The target was an archaeal 16S rRNA aminocarboxypropyltransferase.

Target sequence: MDLLIYHANQCDPKKCTGRKLARFGIARLTHRISDLRGYLILSPFSERALSPADRYSCRGLAALDCSWAEAERVFERIHANTRALPFLLAANPVNFGRPFRLSTAEALAAALFILGEREQASLVLSKFSWGHTFFELNREPLEEYAAAKDSAEVVRIQSEYI

Starting minibinder sequence: MRFSERQRQIIMRALRQVGILAKAHSKQASEIYEMAKRGADPEEIIRKLEELVEDIGEENEVPVGMLERLLRKLRQ

Backbone model:
Amino acid sequence: MDLLIYHANQCDPKKCTGRKLARFGIARLTHRISDLRGYLILSPFSERALSPADRYSCRGLAALDCSWAEAERVFERIHANTRALPFLLAANPVNFGRPFRLSTAEALAAALFILGEREQASLVLSKFSWGHTFFELNREPLEEYAAAKDSAEVVRIQSEYI
Amino acid sequence: MRFSERQRQIIMRALRQVGILAKAHSKQASEIYEMAKRGADPEEIIRKLEELVEDIGEENEVPVGMLERLLRKLRQ
């Protein structure tokens, strides 16, 4: 799948997983809101959980690597097609074990896994020493989410983990 | 009484995750995992879970929080 990262502000270059993915040619960075058009956008505030049913309804997958205020401006300017990731535990060092506190790379990899792009999900996290731990930690929920029929089933599955 | 197969699977998944999250206590977590797998007495499993929470300590919020949520589900 095509991977796009909207980057509106500077982050610490050593800690920005999105910049690392772009450096390896795995994802493309953009500063232009208009480039998000047609992408499925990962947002923790979407009322709709990502599910396998979304695989055929998008051109690609996008993450917003920006401040909260900047994300709000994005949504004011475009009619965004958004999904929230279901309950998953972070493996990145900053938020190790925390629910929902995924890095950009973890968010993209989880979404790819749920959408059936397992080889690409593995490639994304292969660039991080802690990346393998994300799949180990979330093995059961990721397999169940990836086997779900739709968003409603993903929501039912996640209730068993919360 | 015995835990159901579903309850045993929930215990086993949580303890596998705790073993990853609290490496220093992975042996204790594995012991409880195996107790659930073989269908050990629920009172013994709950006692061992409570001991693990105490041994990990509240400063390690994530695995302790997971175990406390697990205990609430098992006590219903």

All structures and binding effects described here were predicted by computation, not measured in a laboratory.

The first mutant carried R13L, and predicted binding to the target got much worse. In the starting design, which served as the baseline, R13 on binder helix 1 lay against target E140 and Y161, formed a salt bridge with E144 and hydrogen-bonded to Y161. Leucine could supply neither polar interaction and may have suited the acidic surroundings poorly, but the mutant could not be placed reliably on the target.

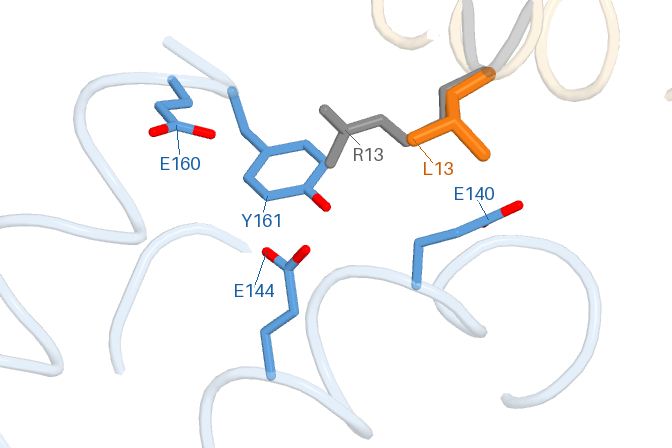
R13L laid onto the baseline pose, with the old side chain in gray, the new one in orange and target E140, E144, E160 and Y161 in blue. Throughout, dashed lines are the polar contacts of just the one model drawn; some don't hold up in repeat predictions, and the text doesn't count them.

Computed binding strength for the V18I mutant was far lower than for the baseline. Binder V18, in helix 1, had no consistent contact with the target, so the contacts did not explain why the mutant lacked a credible bound arrangement. The extra carbon may have crowded the binder's own fold.

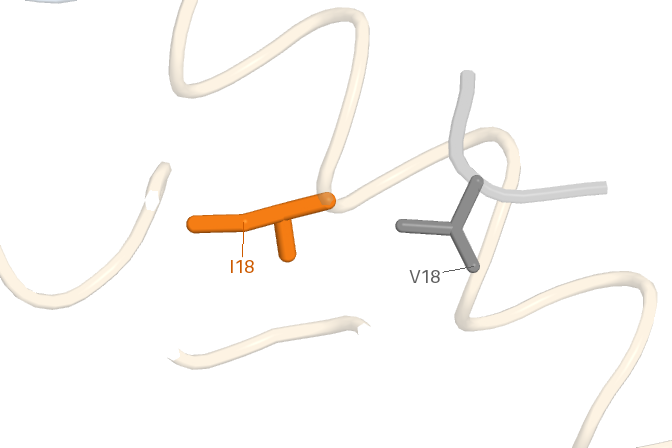
V18I laid onto the baseline pose, with no target residue near enough to draw.

The A14R mutant's predicted affinity stayed about level with the baseline. Alanine at this helix 1 position had made no lasting contact, whereas arginine rested against target Y161 and hydrogen-bonded to the backbone of E160 and Y161. Binder K73 meanwhile lost its hydrogen bond to the E160 backbone, so one interaction may simply have been traded for another. The edit was not kept.

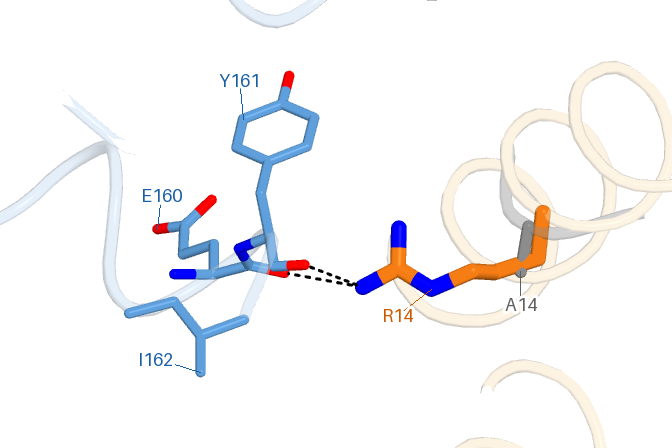
A14R beside target E160, Y161 and I162.

The binding prediction for R16E was a large loss. R16, on binder helix 1, had formed a salt bridge with target E140 and a hydrogen bond to the backbone of E136, while lying against R139 despite their like charges. No dependable complex emerged with glutamate. Any attraction to R139 was presumably outweighed by repulsion from E140 and the loss of a hydrogen-bond donor.

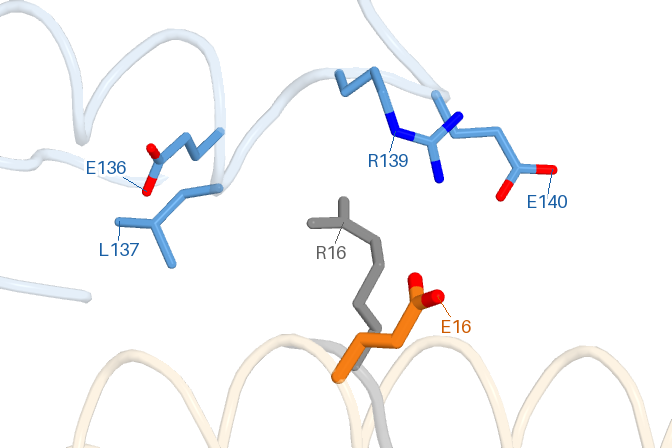
R16E with target E136, L137, R139 and E140.

As a result of R69M, modelled affinity was neither appreciably gained nor lost. R69, on binder helix 4, had only grazed target I162, and methionine found no regular partner, consistent with a peripheral position. The salt bridge between binder R13 and target E144 also disappeared, suggesting that it was dispensable. The baseline was unchanged.

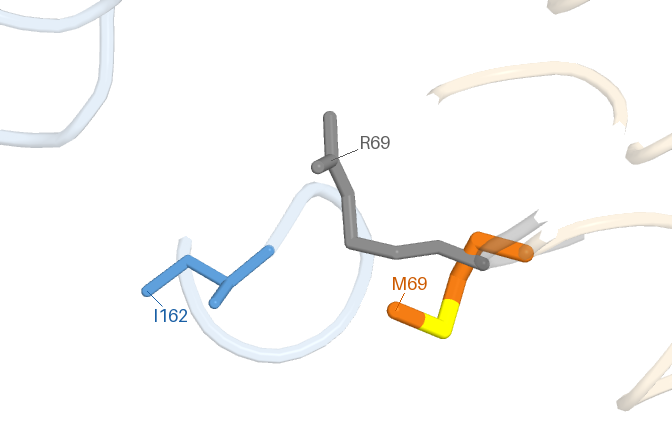
R69M near target I162.

Once I20Q was introduced, the predicted interaction weakened sharply. I20, on binder helix 1, had nestled against target E136 and L137, and the mutant had no well-defined binding position. A branched hydrocarbon probably covered the leucine and the nonpolar stem of the glutamate better than an amide, which is costly to remove from water.

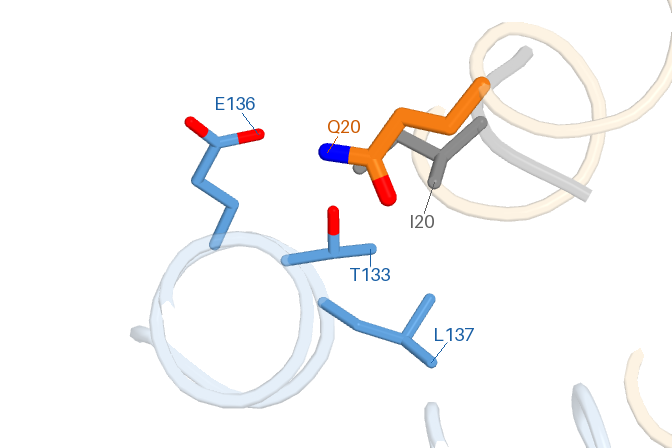
I20Q laid onto the baseline pose, with target T133, E136 and L137.

When it came to L15A, computed binding got much worse. Binder L15, in helix 1, had no persistent target contact to lose, yet the mutant's placement became uncertain. Trimming leucine to a methyl group may have left a cavity within the binder and loosened the support for this helix.

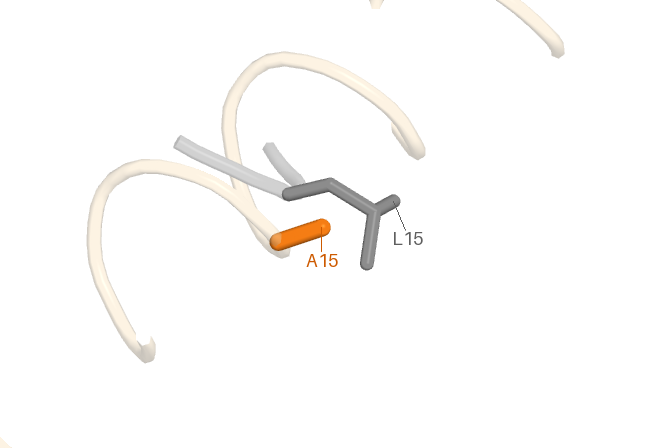
L15A, with no target residue close enough to be shown.

Predicted binding strength for the L21D mutant fell far below that of the baseline. L21, on binder helix 1, had sat against target F96 and L137, and with aspartate no convincing complex formed. The likely cause was that a short, charged side chain could neither cover these hydrophobic residues nor find a partner for its charge among them.

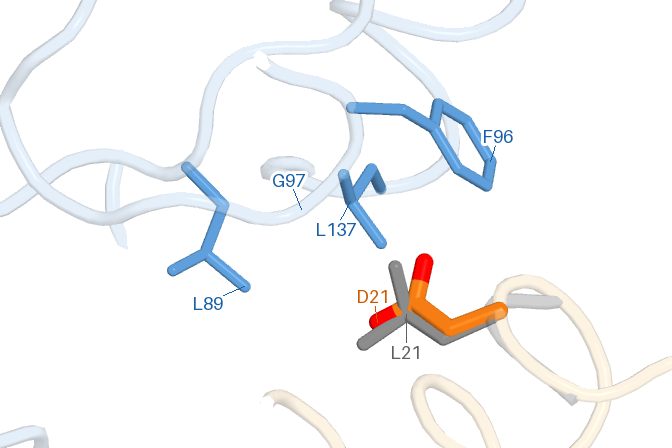
L21D laid onto the baseline pose, with target L89, F96, G97 and L137.

The R6F mutant's affinity was predicted to sink below the baseline. The edit removed a salt bridge between R6, early in binder helix 1, and target E160, and left the binding geometry in doubt. An uncharged aromatic ring apparently could not replace that pairing, although the penalty was milder than for the edits at binder positions 16, 20 and 21.

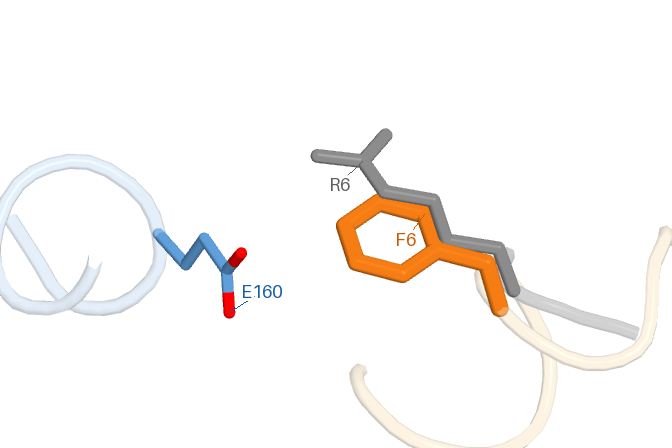
R6F beside target E160.

The computed verdict on E61R was a large loss of binding. E61, on binder helix 4, had formed a salt bridge with target R98, and the mutant could not be positioned with confidence. Two arginines would repel each other, but this edit alone could not separate the effect of charge from that of arginine's size and shape.

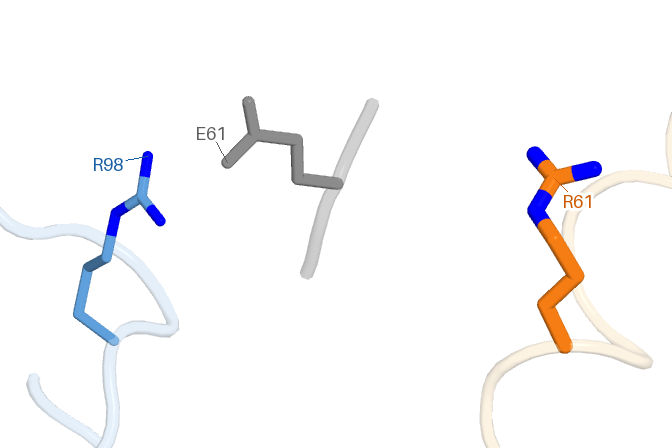
E61R laid onto the baseline pose, with target R98.

As a result of E61K, predicted affinity hardly changed, and the edit was not adopted. Lysine gave up the salt bridge to target R98 and made no stable contact in its place. Neither losing that bridge nor reversing the charge was therefore enough to explain the E61R result. Something particular to arginine, perhaps its broad guanidinium group, seemed responsible, though the contacts did not show what.

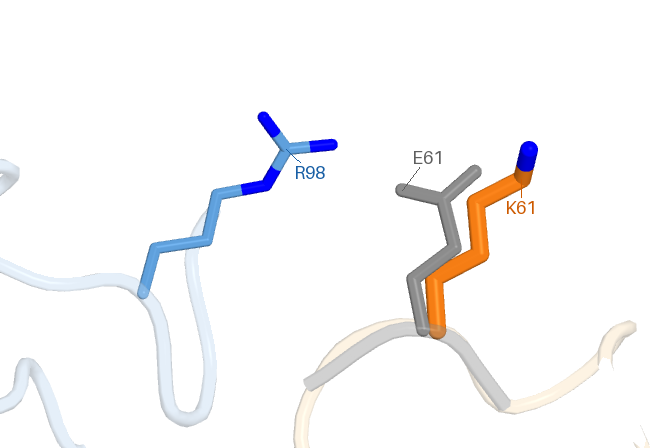
E61K near target R98.

Once R13N was introduced, the modelled interaction strengthened greatly. Asparagine stayed against target Y161 but lacked arginine's hydrogen bond to it and the salt bridge to E144. Elsewhere, binder I10 gained contact with Y161, and binder L21 with target G97. A compact polar residue may have let helix 1 settle more snugly, and the R13L result suggested that shortening the side chain was not sufficient by itself. This mutant became the baseline.

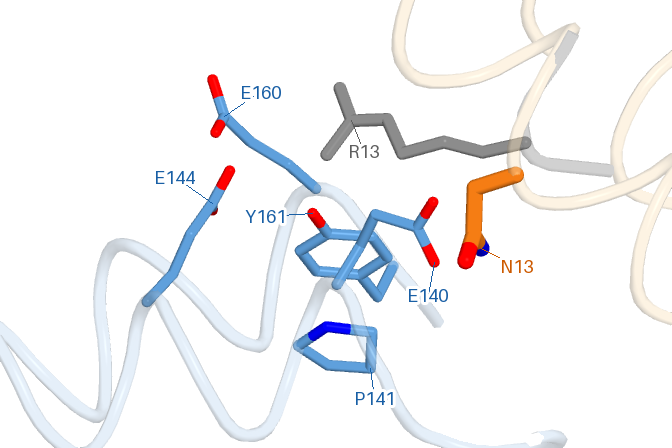
R13N with target E140, P141, E144, E160 and Y161.

When it came to H25Y, made on the new baseline, predicted binding got much worse. H25 lay in a binder loop without sustained target contact, and the mutant yielded no trustworthy complex. The contacts offered no explanation, although the larger ring might have disturbed the loop.

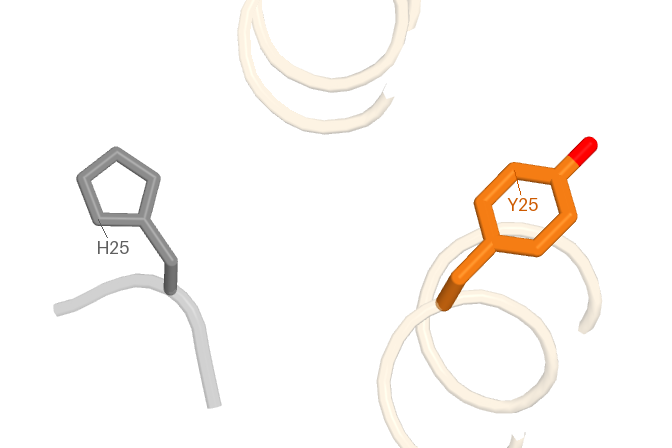
H25Y laid onto the baseline pose, with no target residue within drawing range.

Binding strength for the N13Q mutant was computed to be far lower than for the baseline. Glutamine still touched target Y161 and also lay against E140, so no missing contact accounted for the drop. Because it carried the same amide on a chain one carbon longer, the result suggested that binder position 13 was sensitive to length as well as polarity. Asparagine was retained.

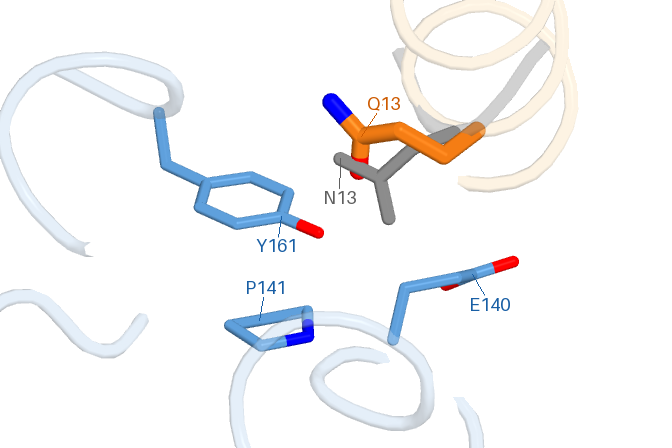
N13Q with target E140, P141 and Y161.

The M66V mutant's predicted affinity rose above the baseline. M66, on binder helix 4, had pressed against target L89, which valine only brushed. However, binder R69 now rested on target I162, and binder K73 lay against E160 while losing its hydrogen bond to that residue's backbone. The smaller side chain may have allowed helix 4 to fit better against the end of the target chain. M66V joined R13N in the baseline.

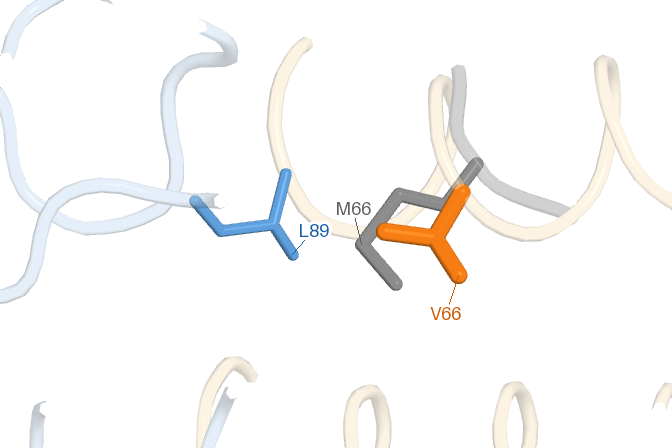
M66V beside target L89.

The binding prediction for A14R, this time on the R13N+M66V baseline, was a large loss. Arginine again met target Y161 and hydrogen-bonded to the backbone of E160 and Y161, and binder N13 gained a hydrogen bond to target E140. However, binder Q17 and L21 lost contact with target L89 and G97, respectively, and binder K73 lost its hydrogen bond to the backbone of target I162. Accommodating arginine may have shifted the binder out of its improved fit, making a formerly neutral edit costly. It was not kept.

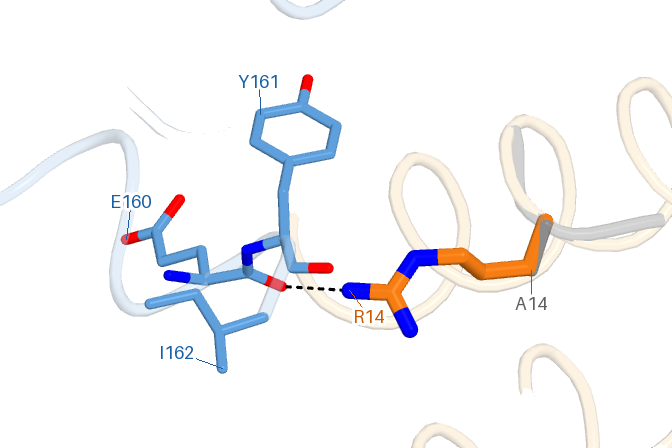
A14R with target E160, Y161 and I162.

The best design overall was R13N+M66V, which gave a confidently modelled interface and was predicted to bind far better than the starting design.

Final minibinder sequence: MRFSERQRQIIMNALRQVGILAKAHSKQASEIYEMAKRGADPEEIIRKLEELVEDIGEENEVPVGVLERLLRKLRQ

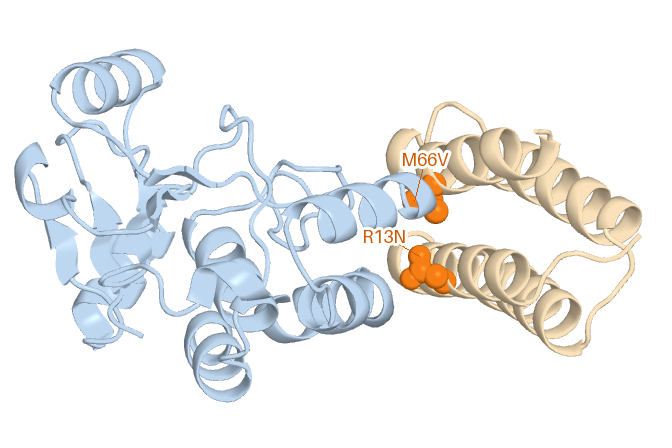
The whole final complex, with the target in pale blue, the binder in pale orange and the side chains changed by R13N+M66V as orange spheres.

For this target, the predictions favored a binder whose helix 1 carried most of the interface. Hydrophobic I20 and L21 covered the patch around target F96 and L137, while binder Q17 hydrogen-bonded to the L137 backbone. Positive side chains met the acidic surface, with binder R16 pairing with target E140, and binder R6 with E144 and E160. Between them, position 13 did best with short, polar asparagine, which lay against target E140 and, together with binder I10, against Y161. On helix 4, V62 contacted target G97 and R98, valine was preferred to methionine at position 66, and R69 and K73 engaged the end of the target chain around I162.

The predictions argued against polar or charged replacements at binder positions 20 and 21, an acid at 16, phenylalanine at 6, leucine or glutamine at 13, and arginine at 61 or, in the improved design, at 14. They also favored preserving binder L15, V18 and H25, where the edits tried were very costly even though these residues made no steady contact with the target.